# Editing a nanobody against an AlpA family regulator

The target was an AlpA family transcriptional regulator from Acuticoccus, possibly just one domain of it: MERAVMDIDHNALRPITVQLKDAHKMIGIGRTSFYDLMKRPEFPRPVEIIPGRKSFVVSEIEQWVASRLAARGEAA

The starting binder was this nanobody: QVQLVETGGGLVQAGGSLRLSCAASGNTDSLNIMGWFRQAPGKQRELVAAIFGDGRISYADSVKGRFTISRDNTKGSVYLQMNSLKPEDTAVYYCAALEIDSDAGPTNYWGRGTQVTVSS

Here is the predicted structure of the unmutated complex.
Amino acid sequence: MERAVMDIDHNALRPITVQLKDAHKMIGIGRTSFYDLMKRPEFPRPVEIIPGRKSFVVSEIEQWVASRLAARGEAA
Amino acid sequence: QVQLVETGGGLVQAGGSLRLSCAASGNTDSLNIMGWFRQAPGKQRELVAAIFGDGRISYADSVKGRFTISRDNTKGSVYLQMNSLKPEDTAVYYCAALEIDSDAGPTNYWGRGTQVTVSS
């Protein structure tokens, strides 16, 4: 998904985030594994839209995934 | 250990179609995200399409409406249907997969690539 700035359809109510409790499903891993992933400095940081509700920007997760797929030899 | 092998590349006339297949072998149950990249001569490698763990699909803008990615979760195979091909689609196409392990972090796997050449 492109940045929200490129969306000519003004829609402040349109979800561009995923709540922290559900973000692990987007990646396809368990919740415990996802919390460990969040500890890595390169993983996107959640935002707090209102107190006590943390969410991720979907495009940031997509960009992180693309960067990890593109990386060669990093695990070596 | 996971190995990825691409097939289906070749020479095709502009406006034609090709279907790429990516066969995965080894422990394919651990592959969380799979996708296709391409690299044209003298250009940087770019993401073409990816399927996420929840089935969400992302396409590069240059291929939307023309390419379709799909995945057979039982075999760990991924496919790329490429329609309305243009000369600018000429590139080596690579299958890629991401395995996420909480202890080791993400590990990527890449195929050797398959050449797609689109003639005008």

The site comprised a helical surface, including the target's M26, I27, E62, W64, V65, R68 and L69, and loop residues such as R14 and R40. The nanobody met it with all three CDR loops and part of its framework. Numbering is sequential along each chain, with no antibody scheme.

Every structure and outcome here comes from a prediction model, and real binding may differ. Each design was built on, and compared with, the current lead, initially the starting nanobody.

## F52E + A97I + N108F

We begin with F52E + A97I + N108F, which decreased predicted affinity. In the starting binder, F52 of CDR2 rested against the target's M26, E62 and V65. In CDR3, A97 grazed target L69, and N108 hydrogen-bonded to the backbone of target R68, L69 and A71. The variant could not be placed reliably, and no single edit can be blamed.

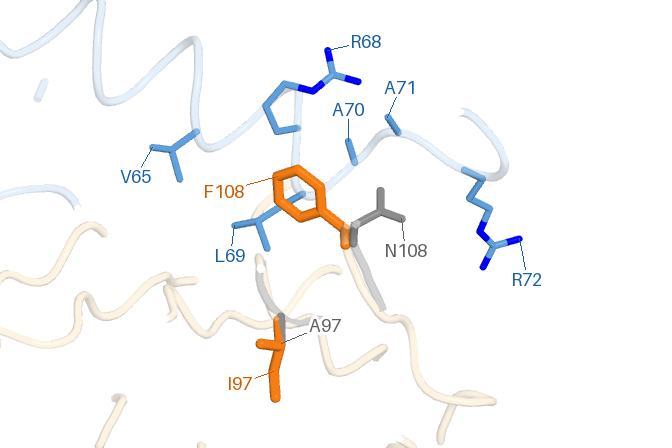
N108F and A97I overlaid on the earlier pose near target R68, L69 and A71, with old side chains gray, new ones orange and target residues blue. Dashes in these pictures mark polar contacts in a single prediction; the text counts only contacts that most of the models share.

## A104L

With A104L, predicted affinity was essentially unchanged. This CDR3 alanine had only brushed the target's R40, and leucine found no lasting contact. The edit was not kept.

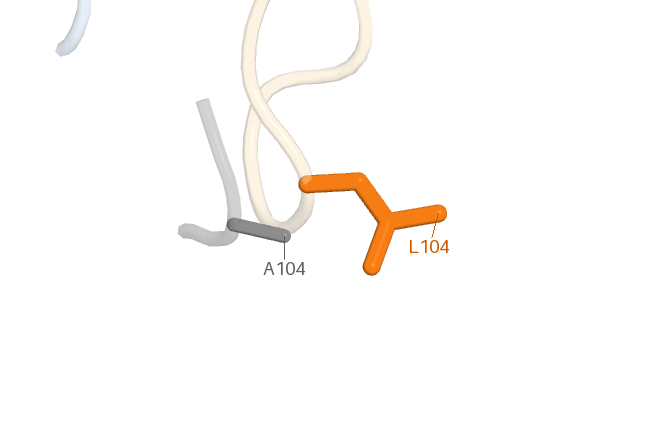
A104L, with no target residue near enough to draw.

## G53D

Predicted affinity decreased with G53D. The CDR2 glycine had made a backbone-to-backbone hydrogen bond with target M26, and the variant's pose was uncertain. So close an approach may leave little room for a charged side chain.

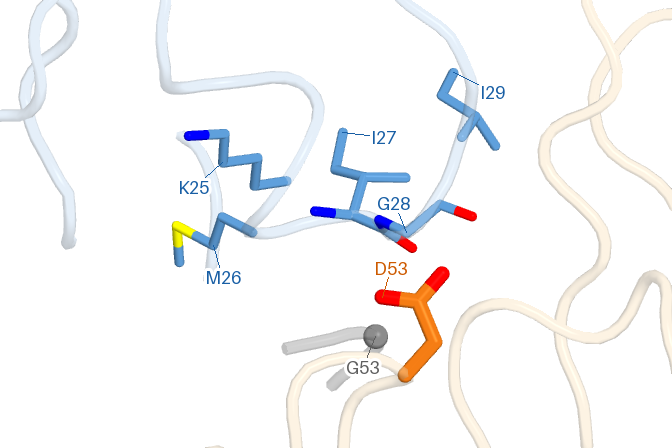
G53D overlaid on the earlier pose, beside target K25, M26 and I27.

## F52K

F52K also decreased predicted affinity, and the model settled on no dependable complex. Lysine might seem a partner for target E62, but the phenylalanine had also covered M26 and V65. That greasy patch probably suits a ring better than a charge.

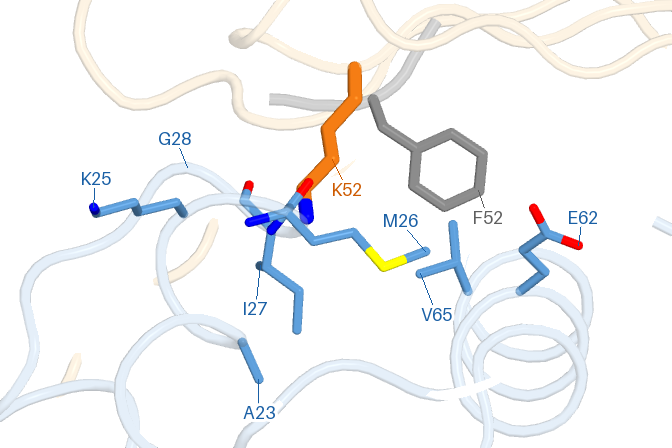
F52K overlaid on the earlier pose, near target M26, E62 and V65.

## I33L

The CDR1 edit I33L brought a decrease in predicted affinity. Isoleucine had leaned on target V65, whereas the leucine variant had no trustworthy pose. The two residues are isomers, so shape may matter here, though the contacts do not explain the loss.

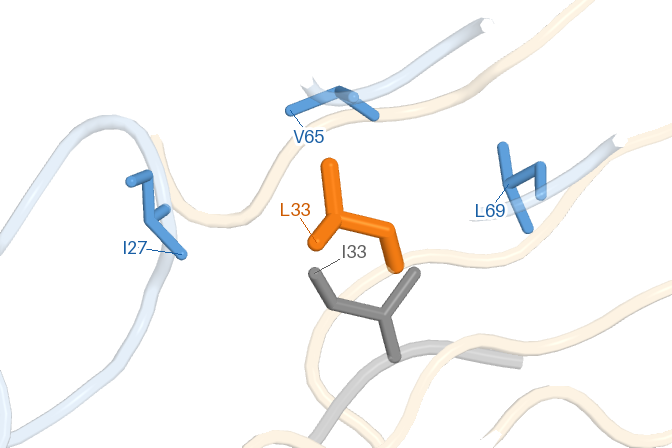
I33L with target I27, V65 and L69.

## N108S

N108S increased predicted affinity and became the current lead. Asparagine had bonded to the backbone of target R68, L69 and A71. Serine bonded to that of L69, R72 and G73, and also nestled against L69. Elsewhere, binder I100 reached target I27, and binder D101 gained a hydrogen bond to target S33. A smaller polar side chain may have let CDR3 sit more snugly.

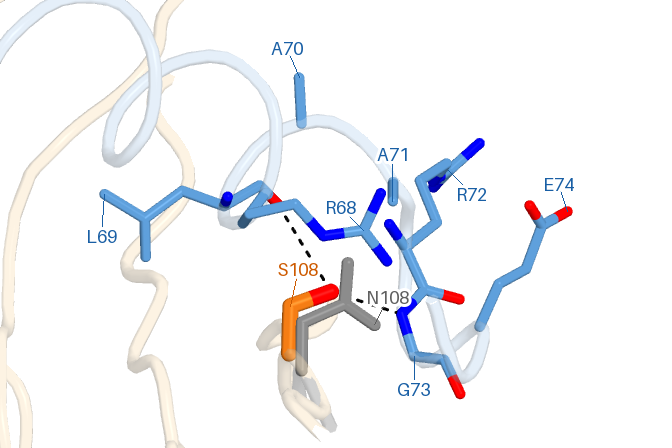
N108S beside the target stretch from R68 to E74.

## R56Y

Next came R56Y, and predicted affinity increased greatly. The CDR2 arginine had sat near the target's R14, positive against positive. Tyrosine hydrogen-bonded to target R14 and E62 and lay against M26, V58 and E62. Binder S58 also gained a hydrogen bond to E62, and binder L47 met target A66.

The likely lesson is that one edit removed a repulsion, covered a hydrophobic patch and supplied a polar tip. This became the current lead.

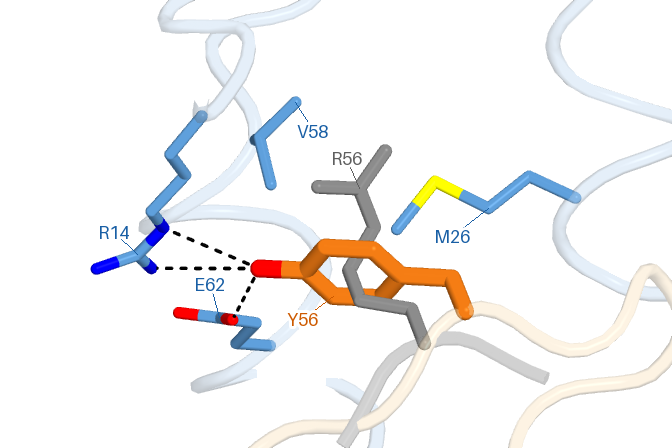
R56Y among target R14, M26, V58 and E62.

## Y56R + I100Q + A104Y

Predicted affinity decreased sharply with Y56R + I100Q + A104Y, and no convincing pose emerged. Binder I100 had lain against target I27, I29 and L37, a poor setting for polar glutamine, while A104 had merely skimmed target A75. Undoing the tyrosine at 56 probably hurt, but the three effects cannot be separated.

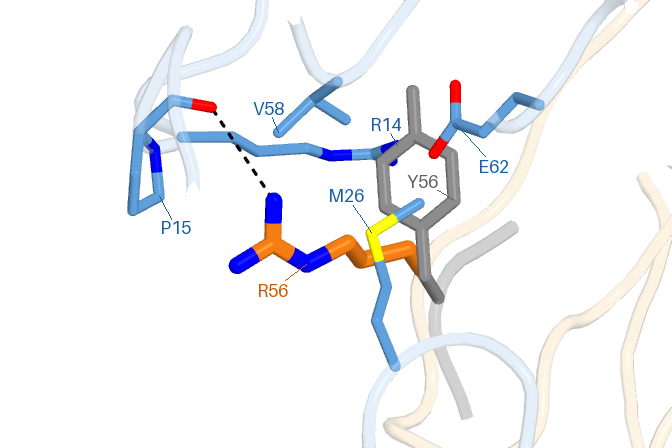
Y56R with target R14, M26, V58 and E62.

## G53A + S102R + P106D

Together, G53A + S102R + P106D increased predicted affinity, giving a new current lead. In CDR3, proline 106 had touched target R40, W64 and R68, and aspartate now formed salt bridges with both arginines. A53 preserved the backbone bond to target M26. R102 lightly met target S33 and D36, where serine had lacked a stable contact.

Binder N32 gained a bond to the backbone of target I27, and binder I100 traded target L37 for W64. The L47 contact and D101 bond disappeared. Charge pairing is an appealing explanation for the gain, but P106D was never tested alone.

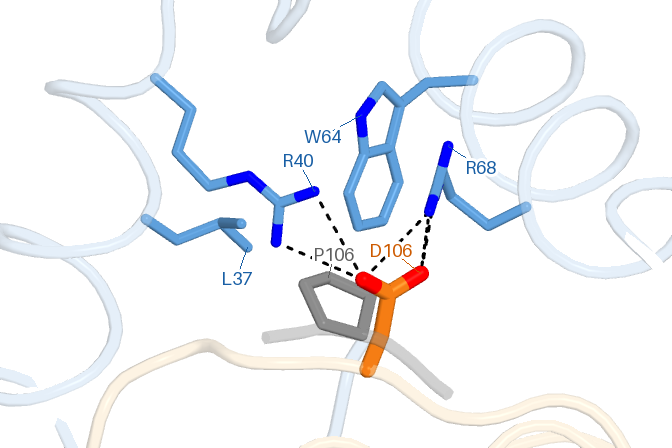
P106D with target L37, R40, W64 and R68.

## F52V + A104I + S108N

A large decrease in predicted affinity followed F52V + A104I + S108N. The pose shifted, and V52 touched target I27 instead of M26, E62 and V65. I104 lost the alanine's contact with target D36 and its backbone bond to R40. N108 bonded to the backbone of target R68 instead of L69 and A71. Binder A53 and D54 also lost their backbone bonds to target M26 and K25, suggesting that CDR2 had slipped.

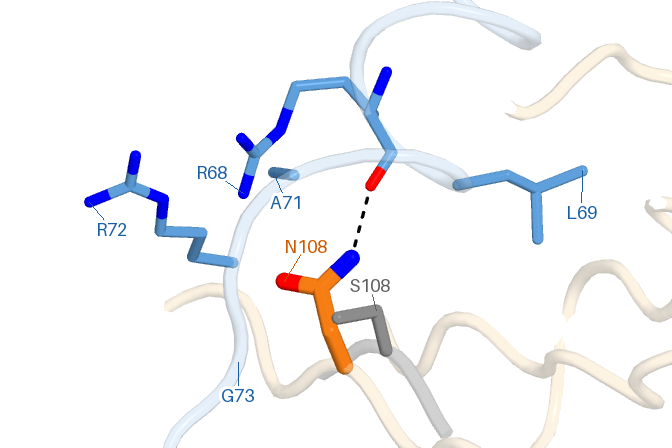
S108N near target R68, L69, A71 and G73.

## Y56N + A97Y + D106Y

For Y56N + A97Y + D106Y, predicted affinity decreased steeply. N56 retained only a faint touch on target R14, and Y97 reached L69 no better than alanine had. Y106 lay against target R40, W64 and R68 and hydrogen-bonded to E42 and R68, but the salt bridges were gone. So were the bonds from binder D54, S58 and S108 to target K25, E62 and L69, respectively. New contacts in one spot need not improve the whole interface.

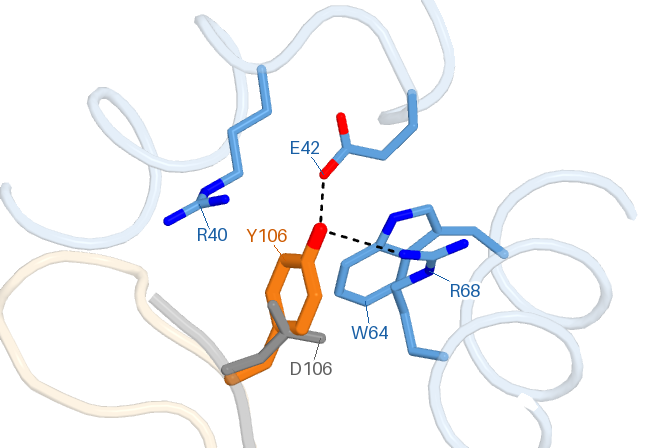
D106Y with target R40, E42, W64 and R68.

## I33V + Y56R + S108N

The combination I33V + Y56R + S108N decreased predicted affinity substantially. V33 still met target V65. R56 still covered target M26 and V58, but lacked tyrosine's contacts with R14 and E62, and binder S58 lost its E62 bond too. N108 bonded to the backbone of target R68 and L69. Two of these edits reversed earlier gains, which plausibly explains much of the loss.

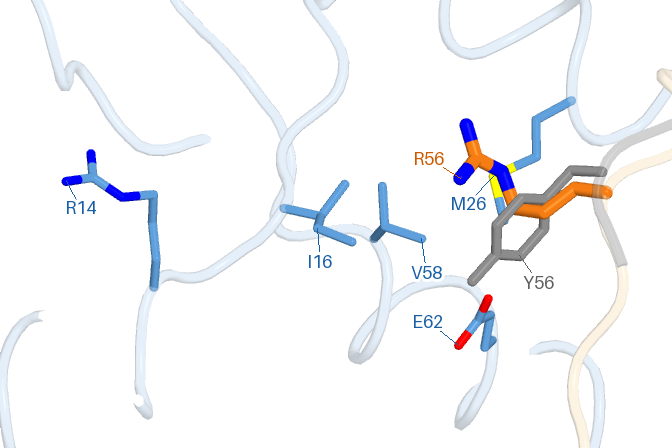
Y56R beside target R14, I16, M26, V58 and E62.

## I33V + D54N + S108R

I33V + D54N + S108R produced a large decrease in predicted affinity. V33 again held target V65. In CDR2, N54 stayed against target K25 and M26 but lost the backbone bond to K25. R108 bonded to the backbone of target R68 and A71, while bringing its positive charge near R68. Binder D106 no longer rested against that arginine. Repulsion may have contributed, although no edit was isolated.

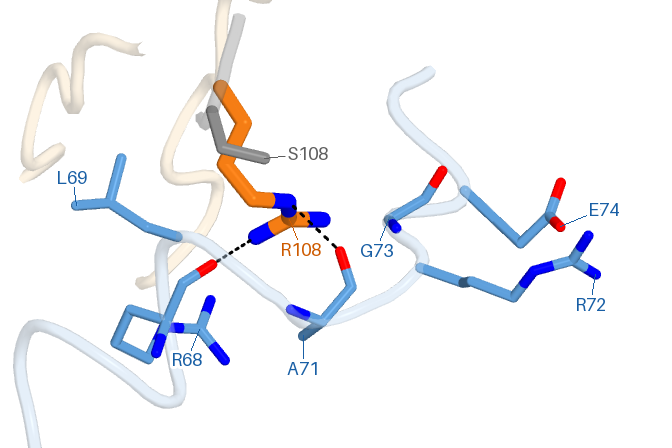
S108R near target R68, L69, A71 and R72.

## T28I

T28I left predicted affinity about where it was. Neither residue at this CDR1 position engaged the target consistently, and binder Y56 lost its contact with target R14 at no evident cost. The current lead stayed.

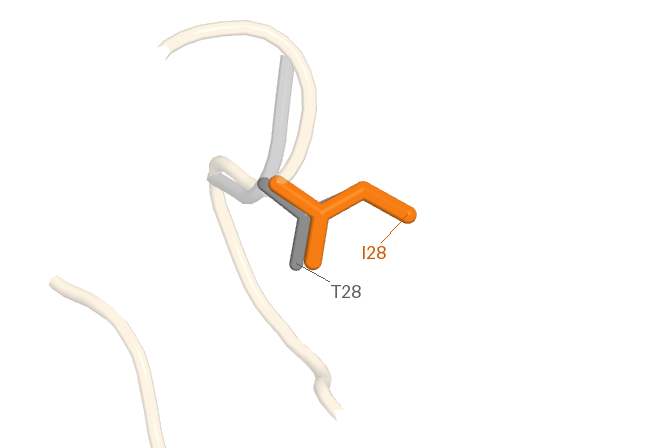
T28I, with no target residue within drawing range.

## F52L

Predicted affinity decreased when F52L was introduced. Leucine kept target M26 and V65 but no longer reached E62, and a new contact between binder I33 and target I27 did not compensate. Hydrophobicity alone seems insufficient here, and the ring's breadth probably matters.

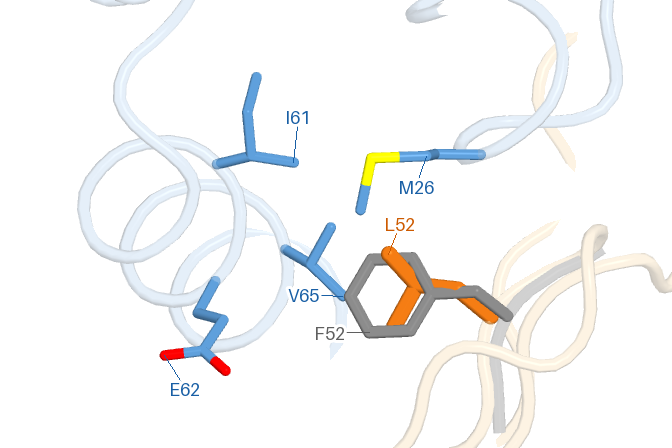
F52L with target M26, I61, E62 and V65.

## S108M

With S108M, predicted affinity decreased markedly, and the binder's placement became unreliable. Serine had bonded to the backbone of target L69 and A71. Methionine is longer and has no hydroxyl, so it presumably fitted this polar niche poorly.

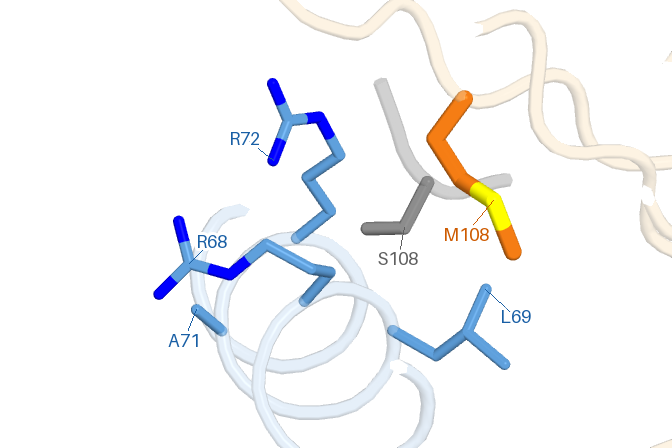
S108M beside target R68, L69, A71 and R72.

## I33V + Y56S + D106N

The decrease in predicted affinity was large for I33V + Y56S + D106N. V33 kept target V65, but S56 hardly reached M26, leaving the tyrosine's patch uncovered. N106 still touched target R68 but, being neutral, formed no salt bridges. Binder D54 also let go of target K25. Losing the ring and losing the charge could each have contributed.

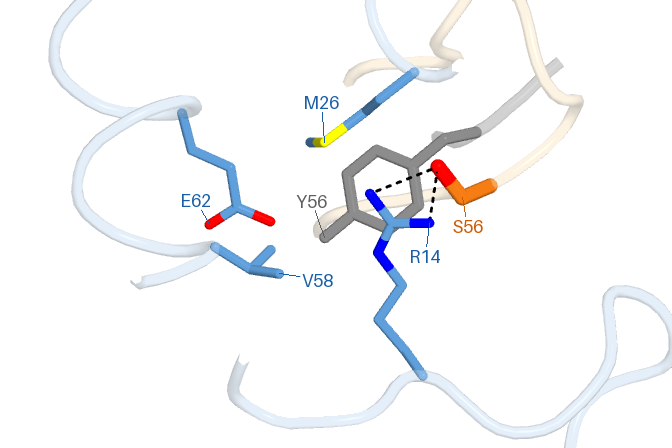
Y56S with target R14, M26, V58 and E62.

## L98W + R102Q + A104R

L98W + R102Q + A104R decreased predicted affinity considerably, leaving no credible pose. In the current lead, L98 sat against target R68 and L69, R102 grazed S33 and D36, and A104 touched D36 and bonded through its backbone to R40. Tryptophan may have crowded the helix, or the new arginine may have repelled R40, but both are guesses.

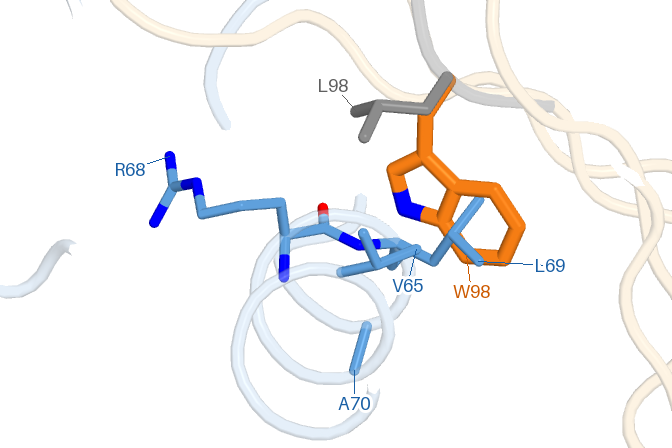
L98W overlaid on the earlier pose, near target V65, R68, L69 and A70.

## What this target wants from a binder

The best design carried G53A + R56Y + S102R + P106D + N108S, with a confidently modelled interface and far higher predicted affinity than the start: QVQLVETGGGLVQAGGSLRLSCAASGNTDSLNIMGWFRQAPGKQRELVAAIFADGYISYADSVKGRFTISRDNTKGSVYLQMNSLKPEDTAVYYCAALEIDRDAGDTSYWGRGTQVTVSS

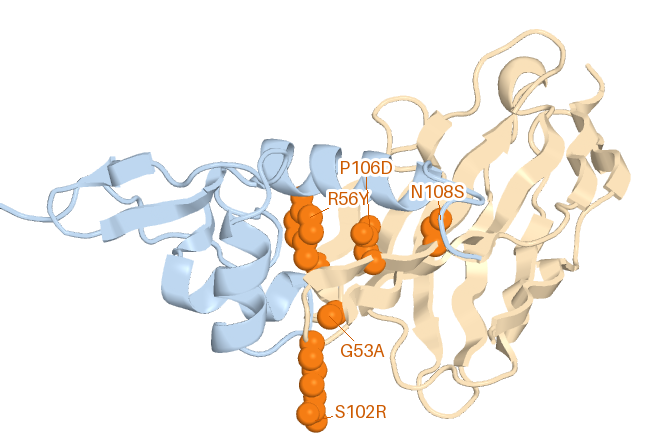
The final complex, with the target pale blue, the binder pale orange and side chains that differ from the start as orange spheres.

The predictions favor aromatic rings at binder positions 52 and 56: phenylalanine over target M26 and V65, and tyrosine over M26 and V58 with a hydrogen bond to E62. Between them, a small residue at 53 and the retained D54 pair with the target backbone at M26 and K25.

In CDR3, they favor a small, polar serine at 108, against the backbone around target L69. They also lean toward aspartate at 106, between target R40 and R68, though that evidence comes from combined edits. Hydrophobic binder residues complete the modelled interface: I33 on target V65, I100 on I27, I29 and W64, and F37, L98 and W110 around L69.

The predictions argue against a positive charge beside target R14 and possibly R68, a charged or smaller residue at binder 52, aspartate at 53, leucine at 33 and bulk at 108. Adding hydrophobic side chains that found no target contact, as at 28 and 104, brought no predicted benefit.